The target is a Rieske domain-containing protein from Gammaproteobacteria.

Target sequence: MSDQRIVFSEDLQDGELRAIEHEGLHLLISRVAGQYFVTDNLCSHGRVLLSKGKLRGQHIICPLHGARFDVTTGQCLSGPTQQPLKTYPTERSTGELTILLEADESL

Starting nanobody (VHH), numbered sequentially along the chain: QVQLVESGGGLVQAEGSLRLSCLVSGDYSYNSWMGWYRQAPGKQREFVARITSGGSTKYADSVRGRFTISKDNSKKTLYLQMGSLQPEDTAVYYCRLLSARSYWGQGTQVTVSS

Co-folded model of the target and the binder:
Amino acid sequence: MSDQRIVFSEDLQDGELRAIEHEGLHLLISRVAGQYFVTDNLCSHGRVLLSKGKLRGQHIICPLHGARFDVTTGQCLSGPTQQPLKTYPTERSTGELTILLEADESL
Amino acid sequence: QVQLVESGGGLVQAEGSLRLSCLVSGDYSYNSWMGWYRQAPGKQREFVARITSGGSTKYADSVRGRFTISKDNSKKTLYLQMGSLQPEDTAVYYCRLLSARSYWGQGTQVTVSS
Repeated sequence: MSDQRIVFSEDLQDGELRAIEHEGLHLLISRVAGQYFVTDNLCSHGRVLLSKGKLRGQHIICPLHGARFDVTTGQCLSGPTQQPLKTYPTERSTGELTILLEADESL
Repeated sequence: QVQLVESGGGLVQAEGSLRLSCLVSGDYSYNSWMGWYRQAPGKQREFVARITSGGSTKYADSVRGRFTISKDNSKKTLYLQMGSLQPEDTAVYYCRLLSARSYWGQGTQVTVSS
């Protein structure tokens, strides 16, 4: 069973990103305007890591075919498909970022 | 500290409509999911709808096609547009914000009369 939460030590500046792997799950952590955002790190157009691309403002550009995603919403802004990235809820506390991988509060 | 305040509840006749609002205040991540739950007297709180930070929605089967969840990040407000209301929709409706823990509002009463 995969862990439902993971913890990341906050050490990014605005414009920085970090890749995390957890039990086969590939996550992208981005810091934009003082806020952290977490999405899938695999490009929805192919099996390439978005973290290998460049974060420009709140947009990340996939290095394979140049697809552009908004890391704050997961929206695909350009590329051969409109499939968005999955986003993950987070909470900040005392220099840490907790990332919820699977909501377990359904009935 | 995050606070959620629901509004827009009230008494409405069957087949009527209401729009619920939930204002979020405090320091929260826009990377949160938000949702609506409801609790009728003597019953457990049940899921109604949720919206992810990316805008993906999910609905309970009992409300699909009648209710619409939406949000406006610039106003820090979550909405539930409720149409074709029936007496069984009578409940206290709660707003939820899910970061890595849940935050709940104090609820707004919706009463649907026949």

All structures and binding outcomes here are in silico predictions from a model, and none has been measured.

## Round 1: R50Y

R50Y, in the binder's CDR2, is predicted to be deleterious. R50 has no steady contact with the target, yet with tyrosine the binder cannot be placed reliably. The contacts do not explain the loss, and the starting design remains the running best.

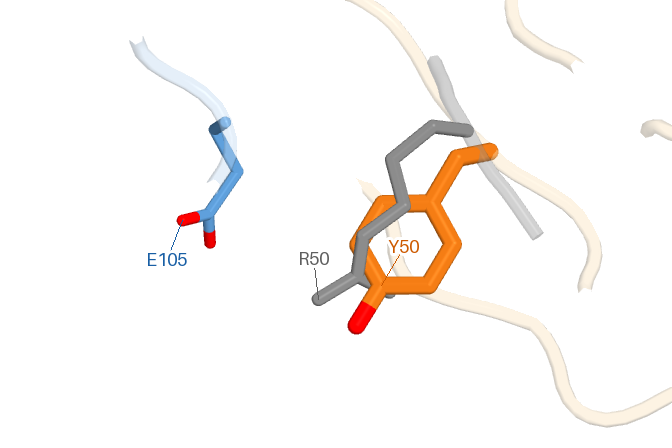
R50Y is shown with target E105, the old side chain in gray, the new one in orange and the target in blue. These views use one predicted model apiece and draw its polar contacts as dashes; the text goes by what most predictions agree on, which may be fewer bonds.

## Round 2: Y103E

With Y103E in CDR3, the modelled interface deteriorates. Y103 lies against target E91 and hydrogen-bonds to it, while the variant has no dependable pose. Glutamate probably replaces a hydrogen-bond donor with a repelling negative charge.

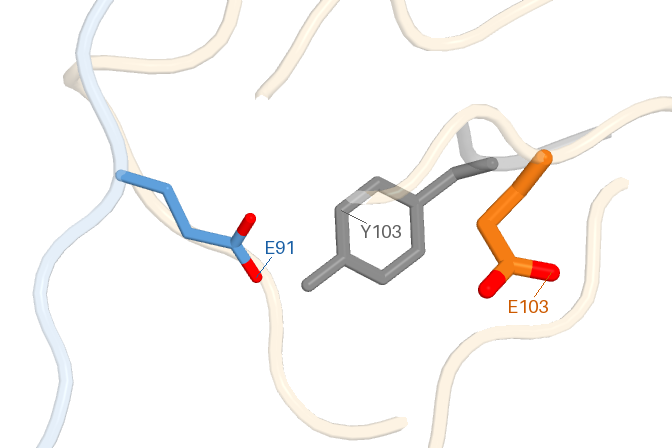
Binder mutation Y103E is shown with target E91.

## Round 3: W33Y + L98Y

W33Y + L98Y underperforms in silico. Beforehand, W33 in CDR1 rests on target P89, and L98 in CDR3 on target L100; afterwards, the binding geometry is uncertain. This nonpolar packing may be disturbed, but neither mutation can be blamed alone.

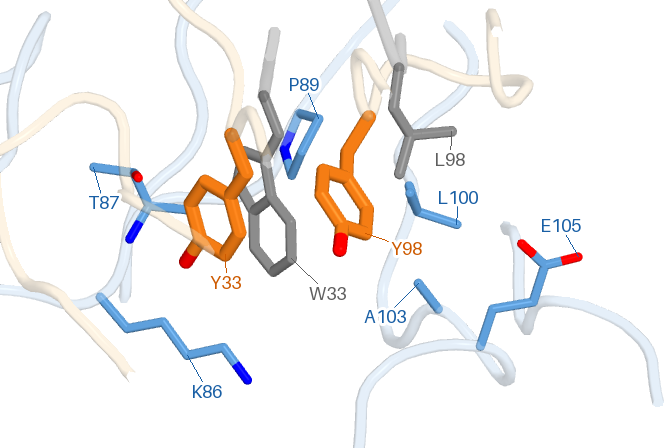
W33Y + L98Y is shown with target residues including P89, L100 and A103.

## Round 4: A100D

The A100D variant is expected to be a weaker binder. A100 in CDR3 touches target T98 and hydrogen-bonds through its backbone to target R5. Aspartate might seem a good partner for that arginine, but no reliable pose emerges. Its extra size or the nearby charge of target E91 may interfere.

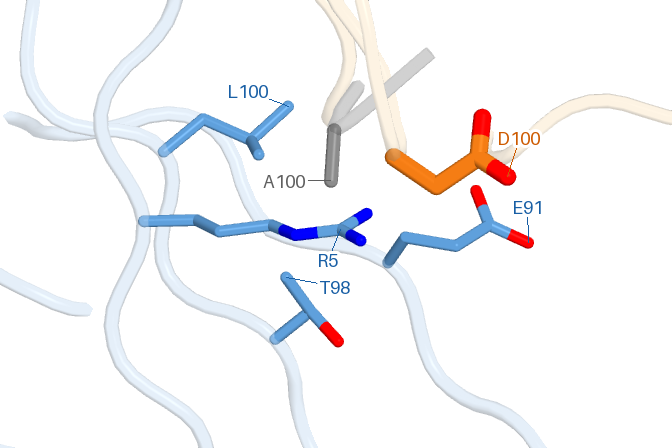
A100D appears among target R5, E91, T98 and L100.

## Round 5: A100H + Y103H

A100H + Y103H is predicted to diminish binding. The original residues engage target R5, T98 and E91, whereas the histidines' contacts cannot be assigned with confidence. A ring may crowd binder position 100, or the shorter side chain at 103 may fail to reach E91.

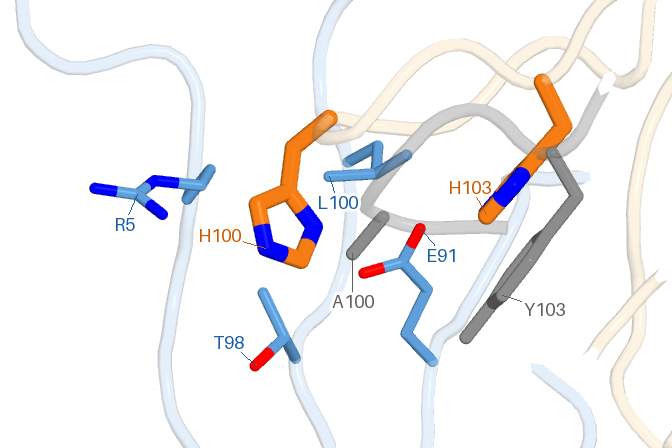
A100H + Y103H is drawn with target R5, E91, T98 and L100.

## Round 6: S32P + S102A

The modelled interface deteriorates with S32P + S102A. S32 in CDR1 only grazes target T90, and S102 in CDR3 has no steady partner, yet the variant lacks a convincing pose. Lost contacts offer little explanation, although proline could distort the CDR1 backbone.

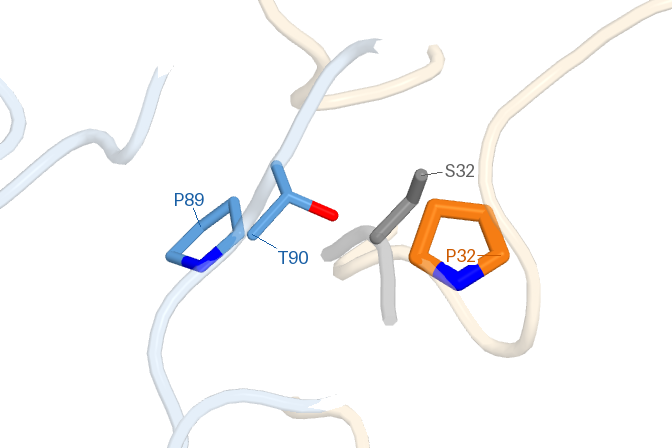
S32P is laid onto the earlier design's pose, with target P89 and T90.

## Round 7: R96D

R96D is predicted to be deleterious. R96, at the base of CDR3, makes only marginal contact with target E105, and the aspartate variant cannot be positioned confidently. Reversing a positive charge near this glutamate plausibly turns attraction into repulsion.

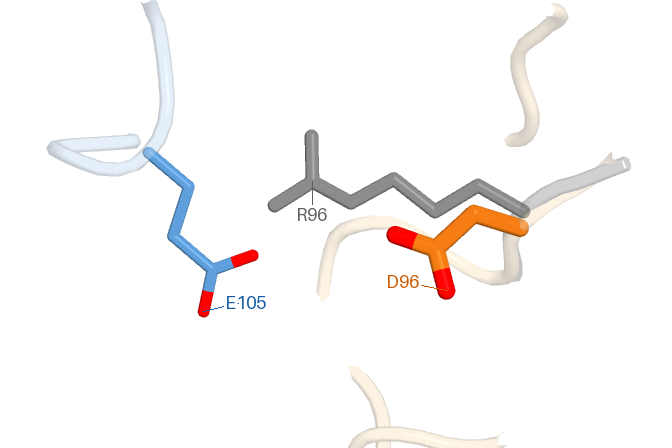
R96D is overlaid on the earlier design's pose, with target E105.

## Round 8: N31V + S99E

N31V + S99E underperforms the running best in silico. N31 in CDR1 lies against target F37 and hydrogen-bonds to target T90 and the Y88 backbone, while S99 in CDR3 bonds to target E91. The variant's placement is uncertain. Either change could hurt, since valine has no polar side-chain group and glutamate brings like charges together.

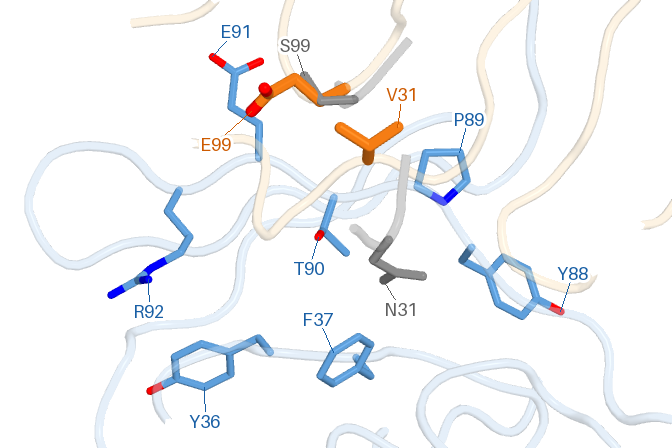
N31V + S99E is laid onto the earlier pose, with target residues including F37, Y88, T90 and E91.

## Round 9: Y103F

Y103F is expected to give a weaker binder. Phenylalanine keeps the ring that lies against target E91 but lacks the hydroxyl, and no trustworthy pose results. Together with the glutamate and histidine variants, this suggests that the position needs a hydrogen-bond donor with tyrosine's reach.

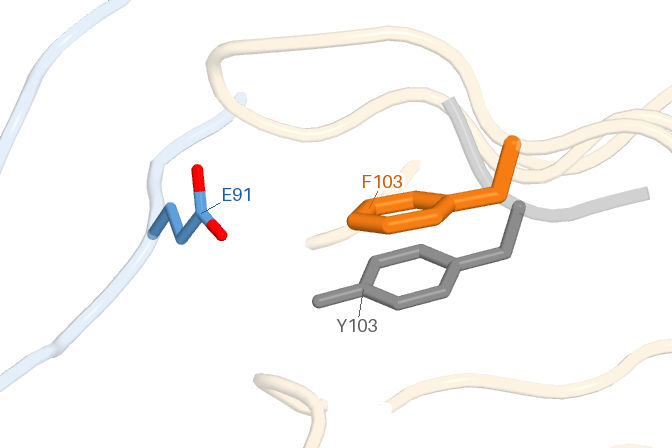
Y103F is drawn with target E91.

## Round 10: W33Y + S99T

With W33Y + S99T, the modelled interface improves, and both mutations enter the running best. Binder Y33 preserves tryptophan's packing against target P89 and adds a hydrogen bond to the target's T87 backbone. Binder T99, like serine, touches and bonds to target E91. Elsewhere, binder N31 loses a hydrogen bond to target T90.

The new bond at position 33 is a plausible source of the gain, but threonine may also steady CDR3, and their effects are not separated. The result does point to L98Y as the likelier problem in round 3.

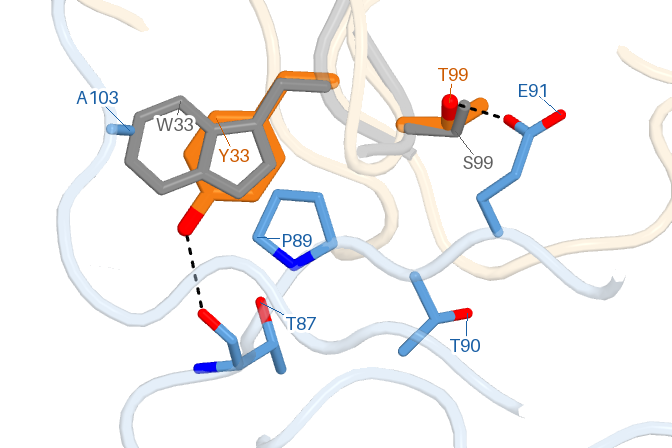
W33Y + S99T appears with target T87, P89, T90, E91 and A103.

## Round 11: S56I + A100I

S56I + A100I is predicted to diminish binding. In CDR2, position 56 goes from no steady contact to brushing target T73 and P84. Binder I100 retains alanine's contacts with target R5, E91 and T98. Binder N31 and L98 gain packing against target T90 and A103, respectively, but binder Y103 stops resting on E91. Added bulk may shift CDR3, though neither mutation is tested alone.

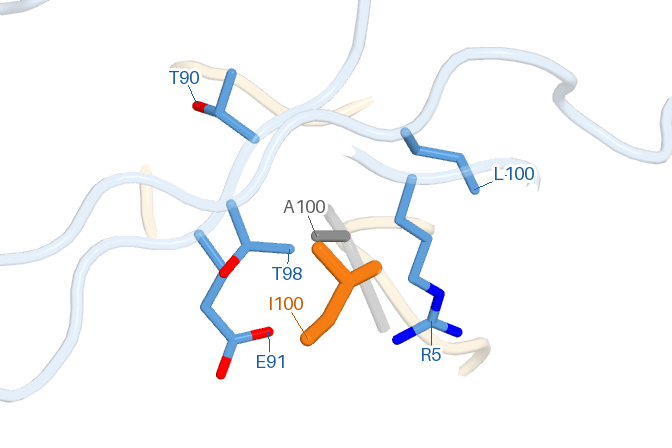
A100I is shown among target R5, T90, E91, T98 and L100.

## Round 12: A100Y

A100Y is predicted to be strongly deleterious. Alanine fits against target E91 and T98 with its backbone bonded to target R5, whereas tyrosine leaves the binder without a credible pose. Every larger residue tried here accompanies a loss, which suggests that space is tight.

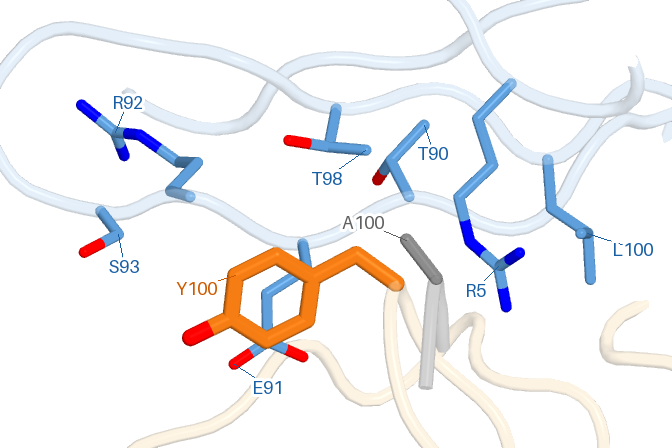
A100Y is overlaid on the earlier pose, with target residues including R5, E91 and T98.

## Round 13: S53Q

S53Q outperforms the running best in silico and is carried forward. S53 in CDR2 only skims target T72, T73 and T87, but glutamine hydrogen-bonds to the T72 backbone. Its longer side chain probably spans a gap that serine cannot. Binder Y30 also gains packing against target F37.

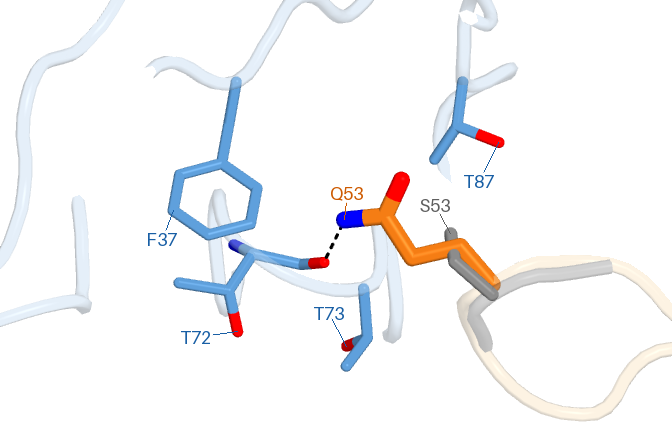
S53Q is drawn with target F37, T72, T73 and T87.

## Round 14: Y33R

The Y33R variant is expected to be a weaker binder. Arginine still touches target P89 and forms a salt bridge with target E105, but the bond to the target's T87 backbone disappears, as does binder Y30's contact with target F37. The new charge pair apparently does not repay these losses.

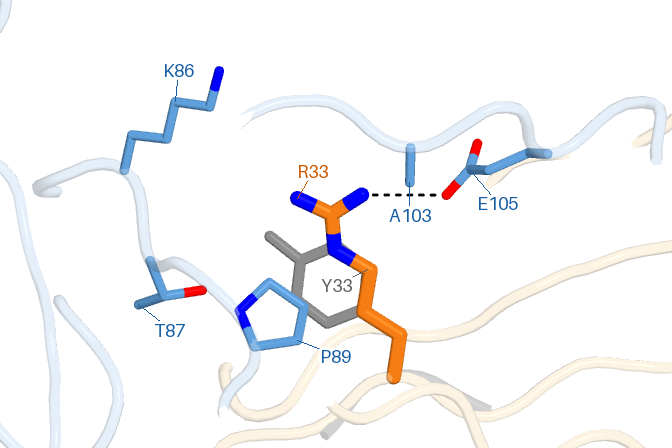
Y33R appears with target K86, T87, P89, A103 and E105.

## Round 15: N31E

N31E makes the modelled interface deteriorate. Asparagine nestles against target F37 and T90 and hydrogen-bonds to target T90 and the Y88 backbone. Glutamate keeps only the bond between its own backbone and that of T90. Binder S29 also loses a bond to T90, although binder Y33 gains contact with target E105. The site seems to suit a compact, neutral amide, which can both donate and accept hydrogen bonds.

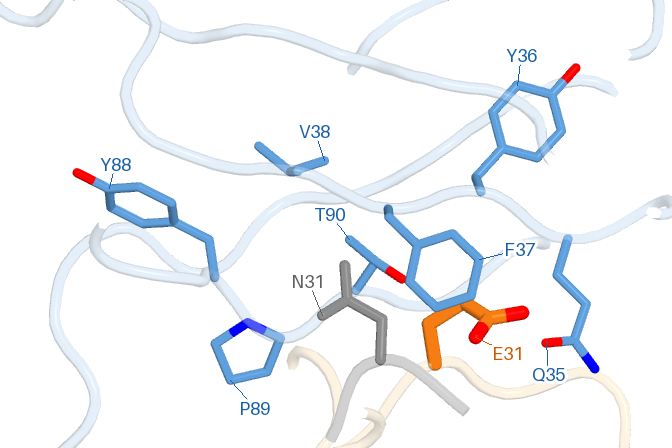
N31E is shown with target residues including F37, Y88 and T90.

## Round 16: K58H

K58H underperforms in silico. K58 in CDR2 forms a salt bridge with target E105, while the shorter, mostly neutral histidine finds no steady partner. E105 gains a hydrogen bond from binder Y37 and a salt bridge from binder R96, but these appear not to make up for the lysine.

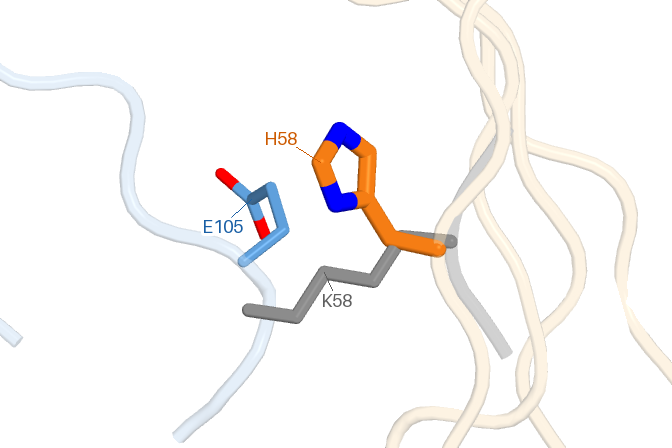
K58H is drawn with target E105.

## Round 17: S32Y

S32Y is predicted to boost binding greatly and joins the running best. Serine and tyrosine alike make only glancing contact with target P89, though binder Q53 gains a hydrogen bond to target T87. Direct contacts do not explain so large a gain. The ring may help hold CDR1 and its neighbors in a favorable shape.

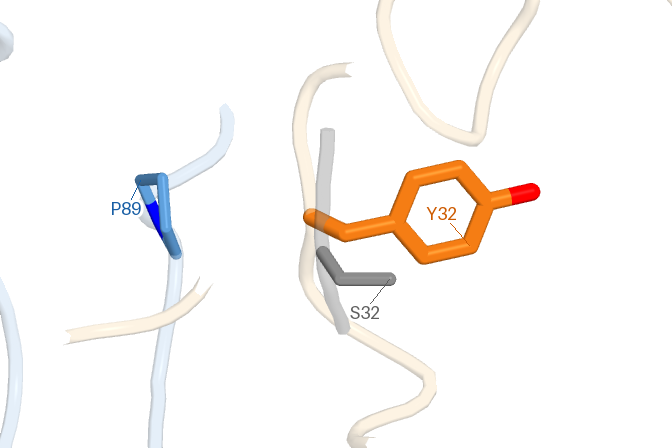
S32Y is shown with target P89.

## Round 18: R101L

With R101L in CDR3, the modelled interface deteriorates sharply. Both side chains lie against target E91. Elsewhere, binder Q53 loses its bond to target T87, and binder Y37 gains one to the target's E105 backbone. Loss of positive charge is a likely cause: R101 forms a salt bridge with E91 in the starting design, although not in the running best.

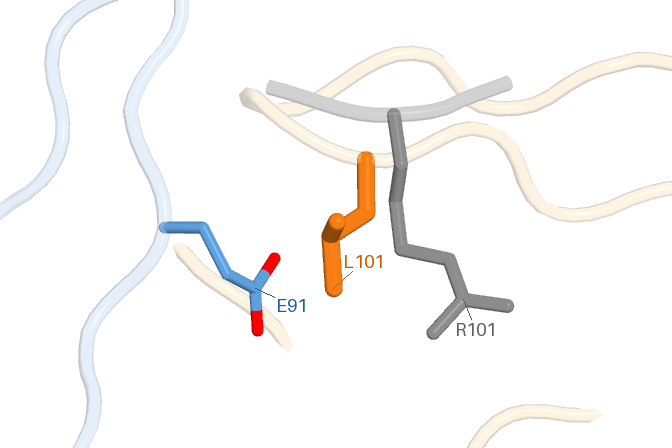
R101L appears with target E91.

## Round 19: S29R

S29R is expected to give a much weaker binder. S29 in CDR1 hydrogen-bonds to the backbone and side chain of target T90, whereas arginine lies against target Q35 instead. Binder Y30 shifts from target Q35 and F37 to T90 and E91, and binder N31 loses a bond to T90. The long side chain seems to disrupt the whole loop's fit.

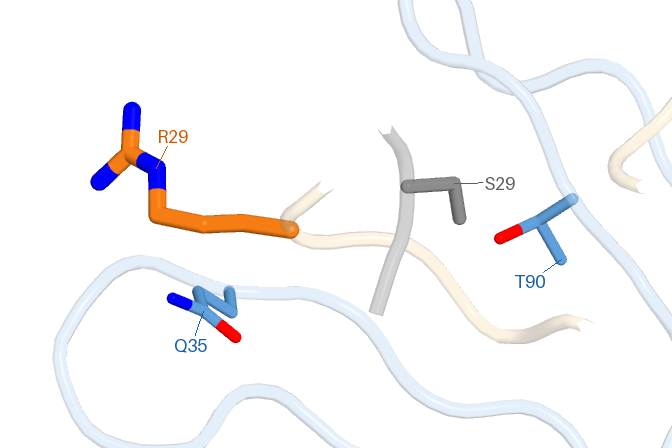
S29R is drawn with target Q35 and T90.

## What the predictions favor

The best design overall carries S32Y + W33Y + S53Q + S99T. It far outperforms the starting design in silico, and its interface is predicted with confidence.

Final sequence: QVQLVESGGGLVQAEGSLRLSCLVSGDYSYNYYMGWYRQAPGKQREFVARITQGGSTKYADSVRGRFTISKDNSKKTLYLQMGSLQPEDTAVYYCRLLTARSYWGQGTQVTVSS

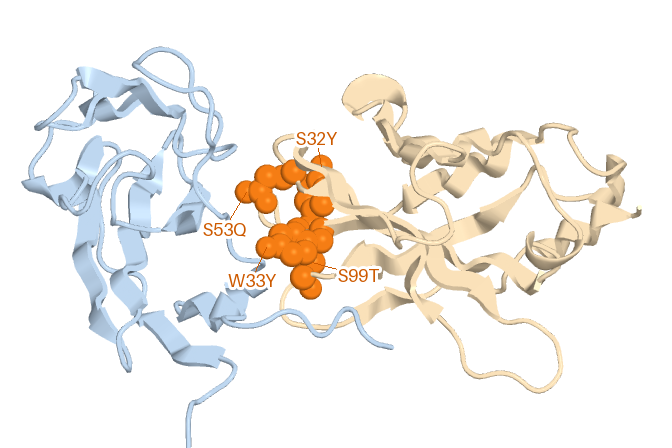
The final complex shows the target in pale blue and the binder in pale orange, with side chains changed from the start as orange spheres.

The modelled interface centers on the target's T87 to E91 stretch. In CDR1, the predictions favor compact polar residues, S29 and N31, to hydrogen-bond with target T90. Binder Y30 covers target Q35 and F37, while binder Y33 offers a ring to target P89 and a hydrogen bond to the T87 backbone. Tyrosine is strongly favored at binder position 32, probably for an indirect reason.

In CDR3, they favor surrounding target E91 with the hydroxyls of T99 and Y103 and the positive charge of R101. Binder position 100 does best as a small alanine, and binder L98 supplies nonpolar packing against target P89, L100 and A103. In CDR2, they favor the long, polar Q53 for reaching target T72 and T87, and the basic R50 and K58, both of which pair with target E105 in the final model.

The predictions disfavor acidic residues near target E91 or E105, larger side chains at binder positions 29, 31 and 100, and removal of the binder's Y103 hydroxyl or its positive charges at 50, 58 and 101.